User: The target is a Roadblock/LAMTOR2 domain-containing protein from Archaeoglobales, and the binder is a nanobody.
Target sequence: MLSRIYQILSILDDPSLIFIGVFRIDGDPILVRCKDKIILLKIVDWLDGHIKASLDMIVAEELGEIGTKFKDLFVRLVPLSKTLVLVMIANEEMSLYKFEMDISSLRSALS
Starting nanobody: QVQLVESGGGLVQAGGSLRLSCAASGFTSDINVMRWYRQAPGKEREWVAAIWNYGGSTYYADSVKGRFTISRDNAKNTVYLQMNSLKPEDTAVYYCNVFIIDIGEDSKSYWGQGTQVTVSA
The structures here are computed models, and every binding outcome is a prediction drawn from them, not a measurement. Take I101→Y/D106→N/S107→K first. Is this design worse at binding than the starting one?

Expert: Yes, much worse by prediction, so the starting design remains the incumbent. All three positions, numbered sequentially along the chain, lie in CDR3. In the incumbent, I101 packs against target V32 and L40, D106 forms a salt bridge with target R33 and touches Y6, and S107 hydrogen-bonds with V32 through both backbone and side chain. The variant has no reliable modelled placement, so its new contacts can't be read. One likely factor is that asparagine lacks the charge to pair with R33, but the three substitutions can't be separated.

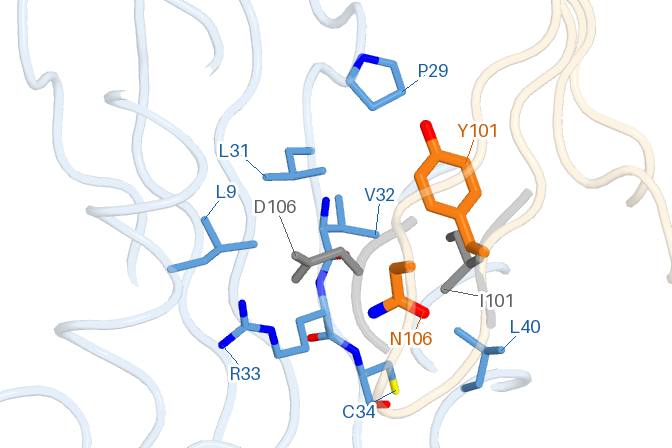
Nanobody I101→Y and D106→N near target V32, R33 and L40, with old side chains gray, new ones orange and target residues blue. Dashes in these pictures mark polar contacts in a single prediction; a bond that most other predictions lack is treated as absent in the text.

User: Next, I31→V/Y54→R/G55→R/I103→Y. Is that harmful or helpful to the complex?

Expert: Helpful, according to the predictions, and it becomes the incumbent. In CDR1, V31 gains contact with target L40 and V44, where I31 had nothing steady. In CDR2, Y54 packed on V44 and D45; R54 keeps V44 and adds a backbone hydrogen bond to D48. R55 keeps G55's backbone bond to D48, and its side chain now also bonds to the backbone of D45. In CDR3, Y103 stays against D36 and K37 but gives up L40. Two positive charges beside acidic D45 and D48 probably help, though no single substitution can claim the gain.

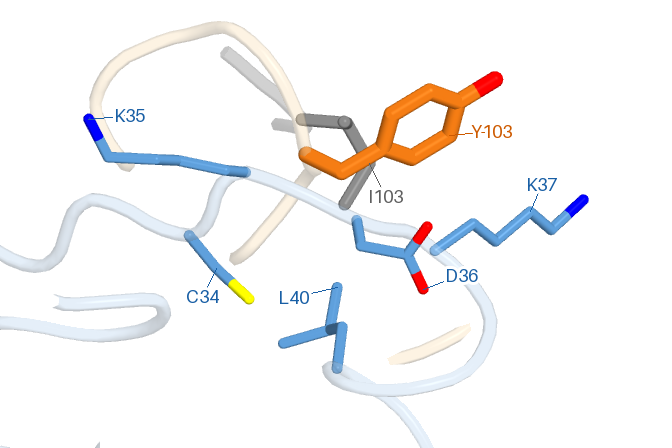
Nanobody I103→Y beside target D36, K37 and L40.

User: Which direction does affinity move with S57→G/Y59→L/F99→L?

Expert: Upward, in the modelled ranking, and this design is carried forward. In CDR2, S57 bonded to target D48 through backbone and side chain; G57 keeps only the backbone bond. Y59 bonded to the backbone of D48 and packed on K52, while L59 packs on G27, D28 and K52. In CDR3, F99 touched P29, I30, L31 and V32, and L99 keeps just P29. Elsewhere, V33 gains contact with P29. Several contacts disappear, so the contact list doesn't really explain the improvement.

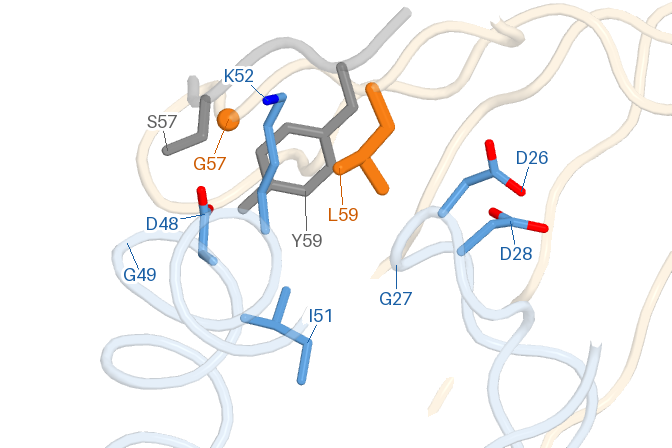
Nanobody S57→G and Y59→L near target G27, D28, D48 and K52.

User: Should I expect T58→E/L59→Y/I101→L/Y103→W to boost binding?

Expert: No, expect a decline; the incumbent stays. In CDR2, T58 only grazes target K52, and E58 has no steady contact. Y59 swaps L59's contact with D28 for I51 and regains side-chain hydrogen bonds to the backbone of L47 and D48. In CDR3, L101 still meets V32 and L40, and W103 still meets D36 and K37. With so much preserved, the contacts leave the predicted loss unexplained.

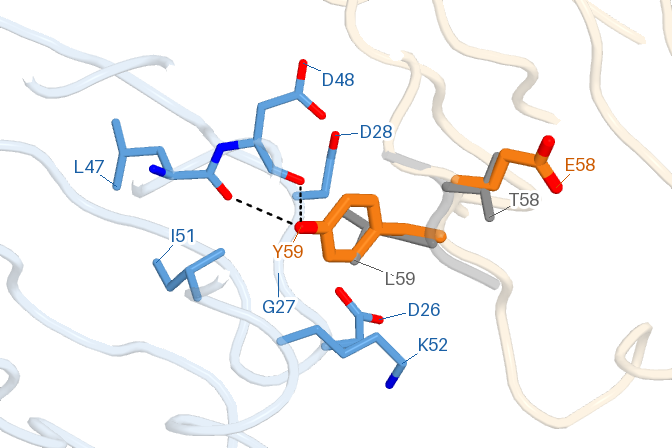
Nanobody T58→E and L59→Y near target G27, D28, L47, D48 and K52.

User: Would you keep R55→Q/Y103→G/D106→F or drop it?

Expert: Drop it; predicted binding suffers badly, and the incumbent is unchanged. R55, in CDR2, reaches target D45 and D48. In CDR3, Y103 packs on D36 and K37, and D106 pairs with R33. The variant can't be placed with confidence, so the replacement contacts are unknown. It does remove a charge from each of two positions facing oppositely charged target residues, which plausibly contributes.

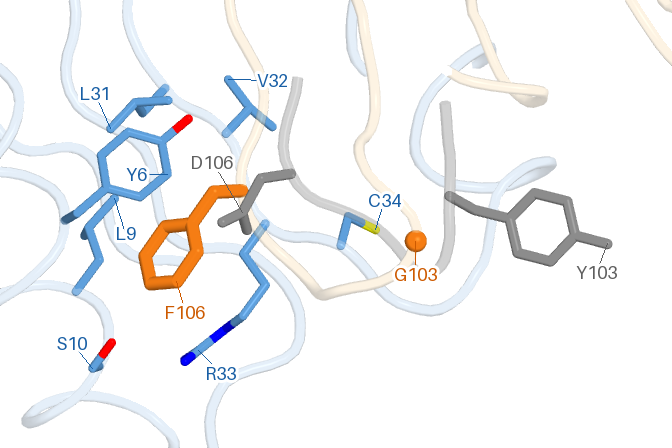
Nanobody Y103→G and D106→F near target Y6, R33 and C34.

User: Now V31→F/R54→Y/R55→G/G57→S. Is this design worse than the incumbent?

Expert: Yes, far worse by prediction, so the incumbent holds. In CDR1, F31 keeps V31's contacts with target L40 and V44 and adds L41. In CDR2, R54 had a salt bridge with D45; Y54 has a hydrogen bond instead. G55 loses nearly everything R55 did at D45 and D48. S57 gains side-chain bonds to D48 but no longer makes the backbone bond seen with G57. Losing two positive charges beside acidic residues is a reasonable suspect, within a mixed set.

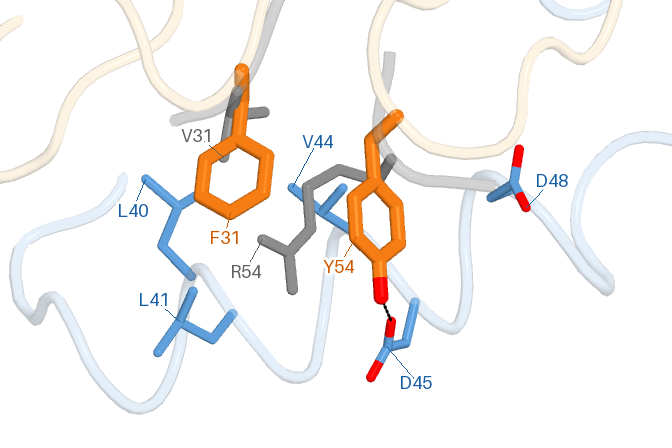
Nanobody V31→F and R54→Y near target L40, L41, V44 and D45.

User: Is V31→I/L59→Y/E105→R/D106→P harmful or helpful?

Expert: Harmful, and strongly so in the predictions; the incumbent stays. I31, in CDR1, trades target V44 for L41. Y59, in CDR2, makes only glancing contact where L59 packed on G27, D28 and K52. In CDR3, E105 was marginal and R105 has no steady contact, while P106 loses D106's salt bridge with R33 and its contact with Y6. Proline has no charge to offer R33, which may account for part of the drop.

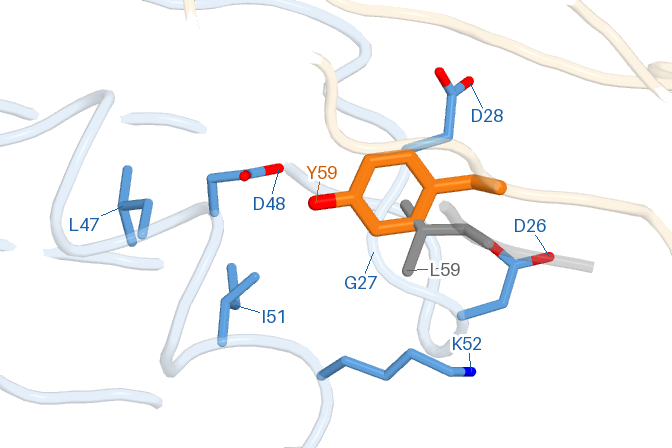
Nanobody L59→Y near target G27, D28, L47, D48 and K52.

User: Which way does affinity go with W52→I/R54→Y/G57→S/Y103→F?

Expert: Downward, by a large predicted margin, leaving the incumbent in place. In CDR2, W52 packs on target P29, V44, L47 and D48, R54 pairs with D45, and G57 makes a backbone hydrogen bond to D48. In CDR3, Y103 rests on D36 and K37. The model gives no dependable placement for the variant. Isoleucine offers less surface than tryptophan, a possible factor among four.

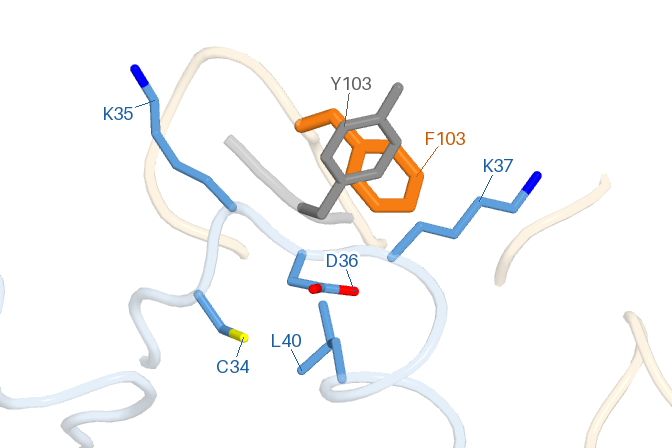
Nanobody Y103→F near target D36, K37 and L40.

User: Should I expect R35→Y/A50→S/R55→H/D106→W to boost binding?

Expert: No, expect a steep decline; the incumbent remains. In CDR1, Y35 still touches target D28 and bonds to the backbone of P29, but loses R35's salt bridge with D28. In CDR2, S50 gains a hydrogen bond to D28, and H55 loses the side-chain bond to the backbone of D45. In CDR3, W106 touches many residues, including Y6, L9 and L31, yet gives up the R33 salt bridge. Here, the extra contact apparently doesn't make up for the lost charge pairs.

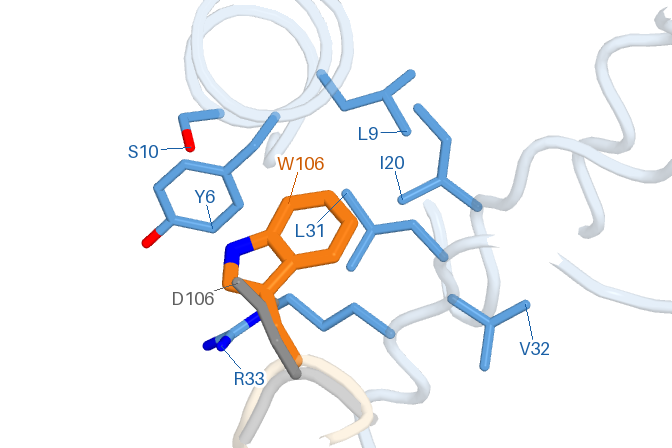
Nanobody D106→W near target Y6, L9, L31, V32 and R33.

User: Would you keep or drop R35→Y/W52→I/L99→F?

Expert: Drop it; predicted binding falls sharply and the incumbent stands. R35, in CDR1, pairs with target D28 and bonds to the backbone of P29. W52, in CDR2, covers P29, V44, L47 and D48, and L99, in CDR3, touches P29. No trustworthy arrangement emerges for the variant. Tyrosine can't replace arginine's charge at D28, one plausible reason, though W52 changes at the same time.

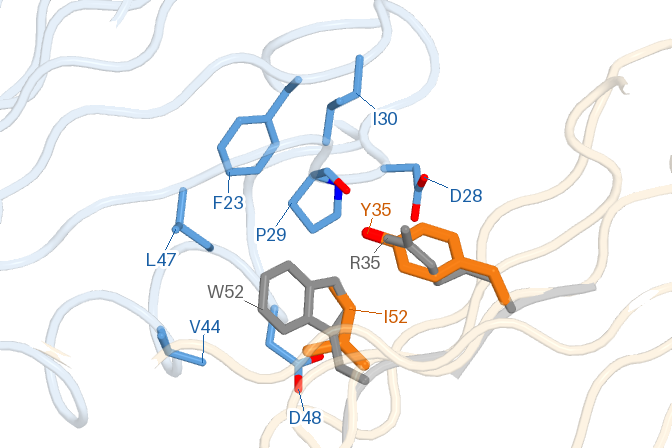
Nanobody R35→Y and W52→I near target D28, P29, V44, L47 and D48.

User: Is D30→L/W52→M/Y103→F worse than the incumbent?

Expert: Yes, far worse by prediction, so nothing is carried forward. In CDR1, D30 and L30 both make only marginal contact. In CDR2, M52 keeps target L47 and D48 but loses the P29 and V44 contacts of W52. In CDR3, F103 still packs on D36 and K37. The clearest visible loss is at position 52, where methionine lacks tryptophan's broad aromatic surface, but that is an inference from a combined change.

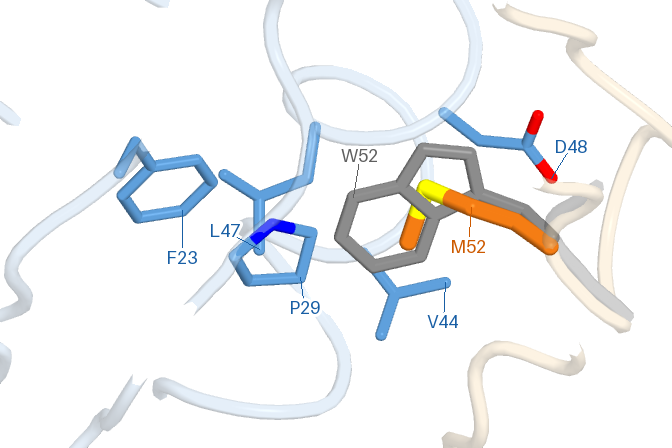
Nanobody W52→M near target P29, V44, L47 and D48.

User: Is A50→K/Y103→Q/S107→L harmful or helpful?

Expert: Harmful, with a large predicted drop; the incumbent is retained. A50, in CDR2, barely meets target D28. In CDR3, Y103 packs on D36 and K37, and S107 bonds to V32 through backbone and side chain. The variant's position on the target is too uncertain to read. Leucine's side chain can't hydrogen-bond as serine's does, which may matter at V32.

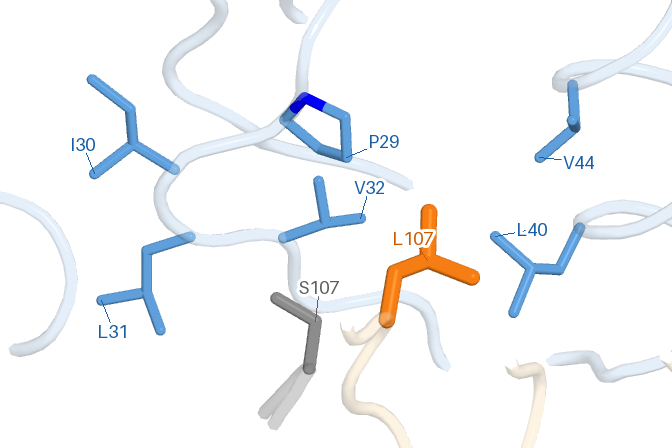
Nanobody S107→L near target L31 and V32.

User: Which direction does affinity move with R54→N/I101→V/D102→T?

Expert: Downward, the predictions say, though less severely than in many of these designs. The incumbent stays. In CDR2, N54 keeps a hydrogen bond to target D45 but loses R54's salt bridge there and its contact with L41 and V44. In CDR3, V101 preserves I101's packing on V32 and L40, and T102 stays as marginal as D102. The visible loss is at 54, where asparagine is shorter and uncharged.

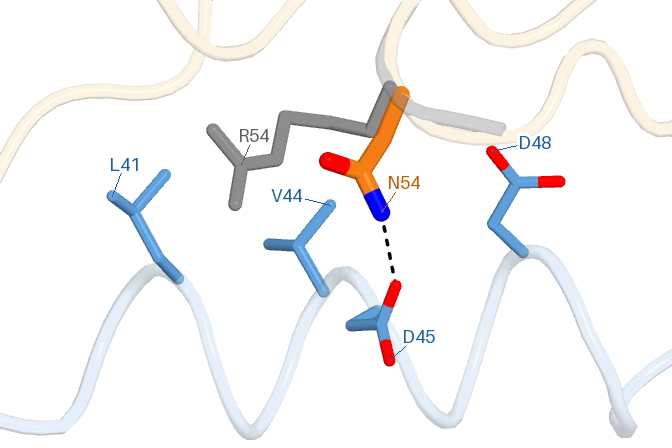
Nanobody R54→N near target L41, V44 and D45.

User: Should I expect R35→P/G57→S/L59→I/D102→S to boost binding?

Expert: No, expect a severe decline, with the incumbent unchanged. The modelled binder settles differently on the target. In CDR1, P35 packs on target L41 instead of pairing with D28. In CDR2, S57 touches P29 rather than bonding to D48, and I59 moves from G27, D28 and K52 to P29, V32 and V44. In CDR3, S102 loses D102's slight contacts. Proline can't supply the charge that R35 offers D28, but the overall shift can't be pinned on one substitution.

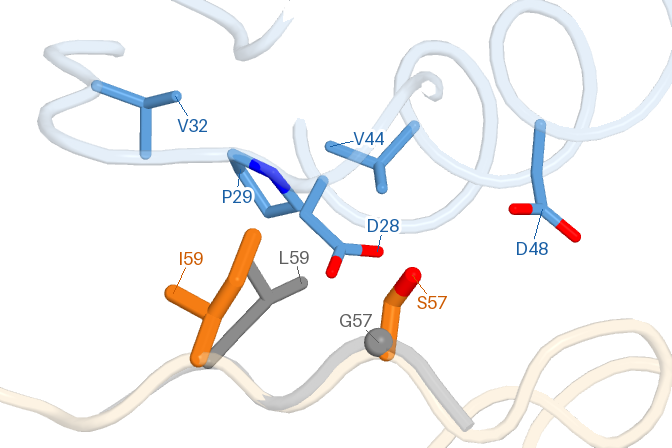
Nanobody G57→S and L59→I near target P29, V32, V44 and D48, with the old binder laid onto the new pose.

User: Would you keep R35→F/Y103→I/S107→I or drop it?

Expert: Drop it; binding is predicted to suffer greatly, and the incumbent remains. R35, in CDR1, makes a salt bridge with target D28. In CDR3, Y103 packs on D36 and K37, and S107 bonds to V32. The variant's placement is unreliable, so its own contacts stay unknown. All three new side chains are hydrophobic, a poor replacement for the charge and hydrogen bonding lost, which may be why.

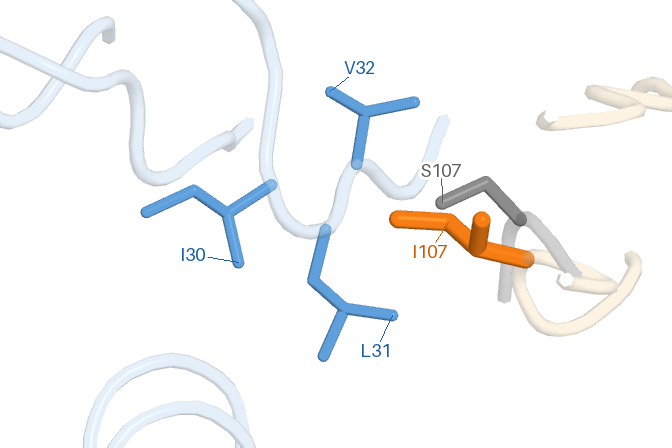
Nanobody S107→I near target I30, L31 and V32.

User: Is D30→S/R35→K/N53→S worse than the incumbent?

Expert: No, it's predicted to be better, and it becomes the incumbent. In CDR1, D30 barely touched the target and S30 has no steady contact. K35 retains all of R35's interactions: the salt bridge with target D28 and the side-chain hydrogen bond to the backbone of P29. In CDR2, neither N53 nor S53 makes steady contact. Lysine's positive charge explains why position 35 tolerates the change, but the contacts don't show where the gain comes from.

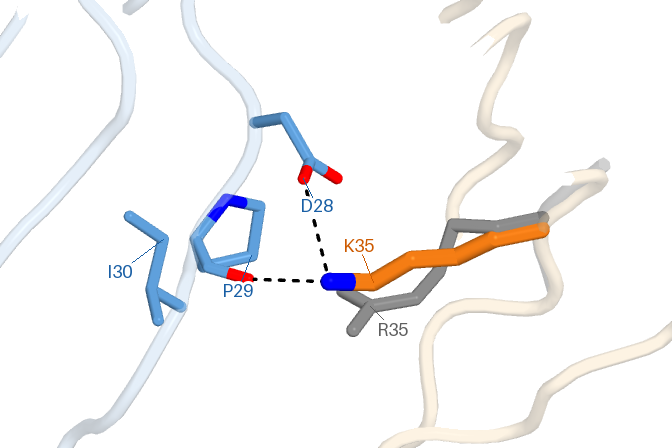
Nanobody R35→K near target D28 and P29.

User: Is T58→G/L99→M/D102→N/D106→K harmful or helpful?

Expert: Harmful, heavily so in the predictions; the incumbent stays. The modelled binder shifts, and none of the four new residues makes steady contact. T58, in CDR2, had little to lose beside target K52. In CDR3, L99 loses P29, D102 loses its slight touch on C34 and L40, and D106 loses Y6 and its salt bridge with R33. Lysine would bring like charge towards R33, a likely contributor.

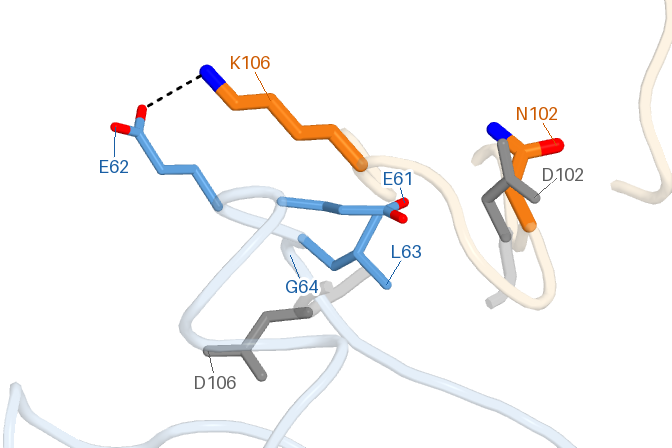
Nanobody D102→N and D106→K near target E61, E62 and L63, with the old binder laid onto the new pose.

User: Which way does affinity go with V31→A/R54→K/D106→N?

Expert: Downward, and far, by prediction, so the incumbent holds. V31, in CDR1, packs on target V44; R54, in CDR2, pairs with D45 and touches L41; D106, in CDR3, pairs with R33. The model finds no convincing placement for the variant. K54 keeps its charge, whereas N106 does not, so the lost partner for R33 is a plausible cause, though not an isolated one.

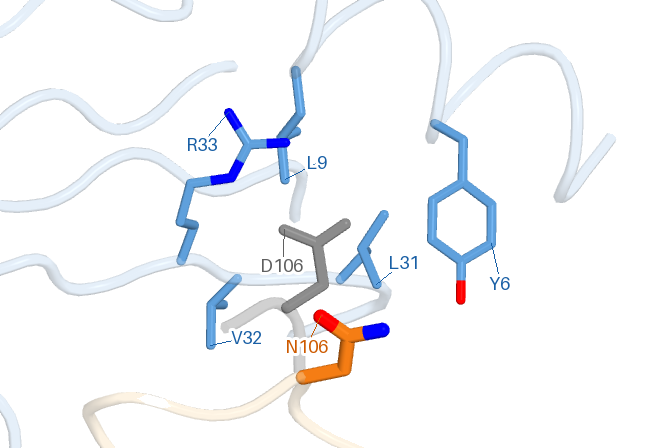
Nanobody D106→N near target Y6 and R33.

User: Should I expect G56→Y/G57→Y/D102→R/Y103→W to boost binding?

Expert: No, expect a decline; the incumbent stays. In CDR2, both glycines make backbone hydrogen bonds to target D48. Y56 has no steady contact and Y57 only packs on D48, so both bonds disappear. In CDR3, R102 is as marginal as D102, while W103 keeps D36 and K37 and adds K35. Bulky side chains probably suit the two glycine positions poorly, though all four substitutions came together.

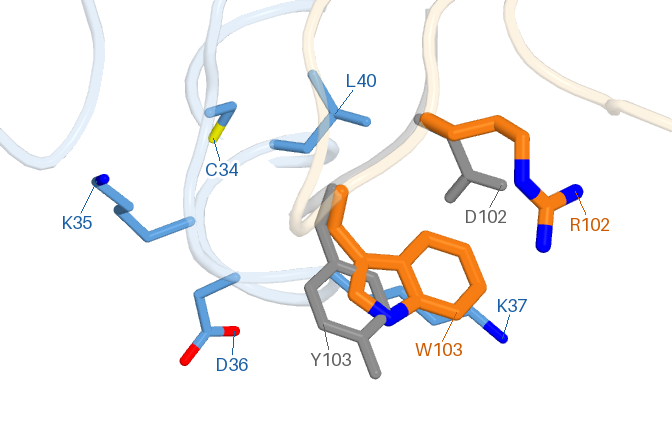
Nanobody D102→R and Y103→W near target K35, D36 and K37.

User: Which sequence stands as the overall best?

Expert: It's the design that brought in D30→S/R35→K/N53→S, on top of the two earlier sets carried forward. It is predicted to bind far better than the starting nanobody.
Best design: QVQLVESGGGLVQAGGSLRLSCAASGFTSSVNVMKWYRQAPGKEREWVAAIWSRRGGTLYADSVKGRFTISRDNAKNTVYLQMNSLKPEDTAVYYCNVLIIDYGEDSKSYWGQGTQVTVSA

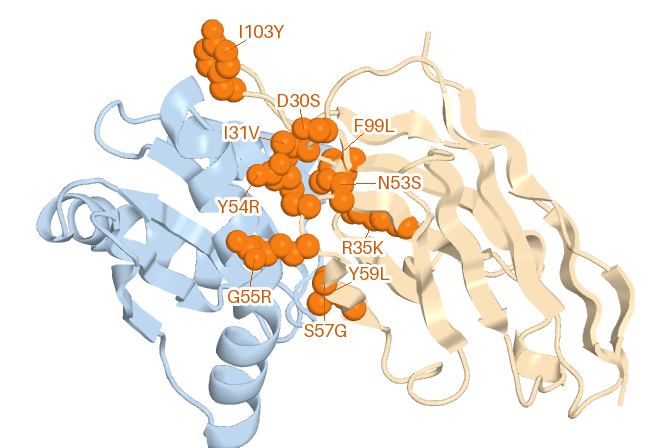
The whole final complex, with the target pale blue, the nanobody pale orange and side chains that differ from the start shown as orange spheres.

User: So what does this target want from a binder?

Expert: The predictions favor charge matched to charge. Position 35 needs a positive side chain for target D28: arginine and lysine both serve, while every set with tyrosine, phenylalanine or proline there falls far. Arginines at 54 and 55 suit the acidic D45 and D48, and sets that replace either one fall, even one with lysine at 54. D106 should stay negative for R33; every set that changes it drops sharply.

Around those charges, W52 provides broad packing over P29, V44, L47 and D48, and sets with isoleucine or methionine there do badly. Small glycines at 56 and 57 allow backbone bonds to D48. Serine at 57 worked in the starting design, but no set that restores it gains. Leucine at 59 and 99 belongs to the best design, as does a small hydrophobic valine at 31.

In CDR3, I101 covers V32, and S107 holds V32 through hydrogen bonds; sets putting lysine, leucine or isoleucine at 107 all fail to settle reliably. Y103 suits D36 and K37, although phenylalanine and tryptophan can make similar contacts, so its own importance is less certain.

Avoid removing or reversing the paired charges, shrinking W52, or counting extra contacts as a gain in themselves. Most of these substitutions were modelled in groups, so the advice for any single position remains tentative.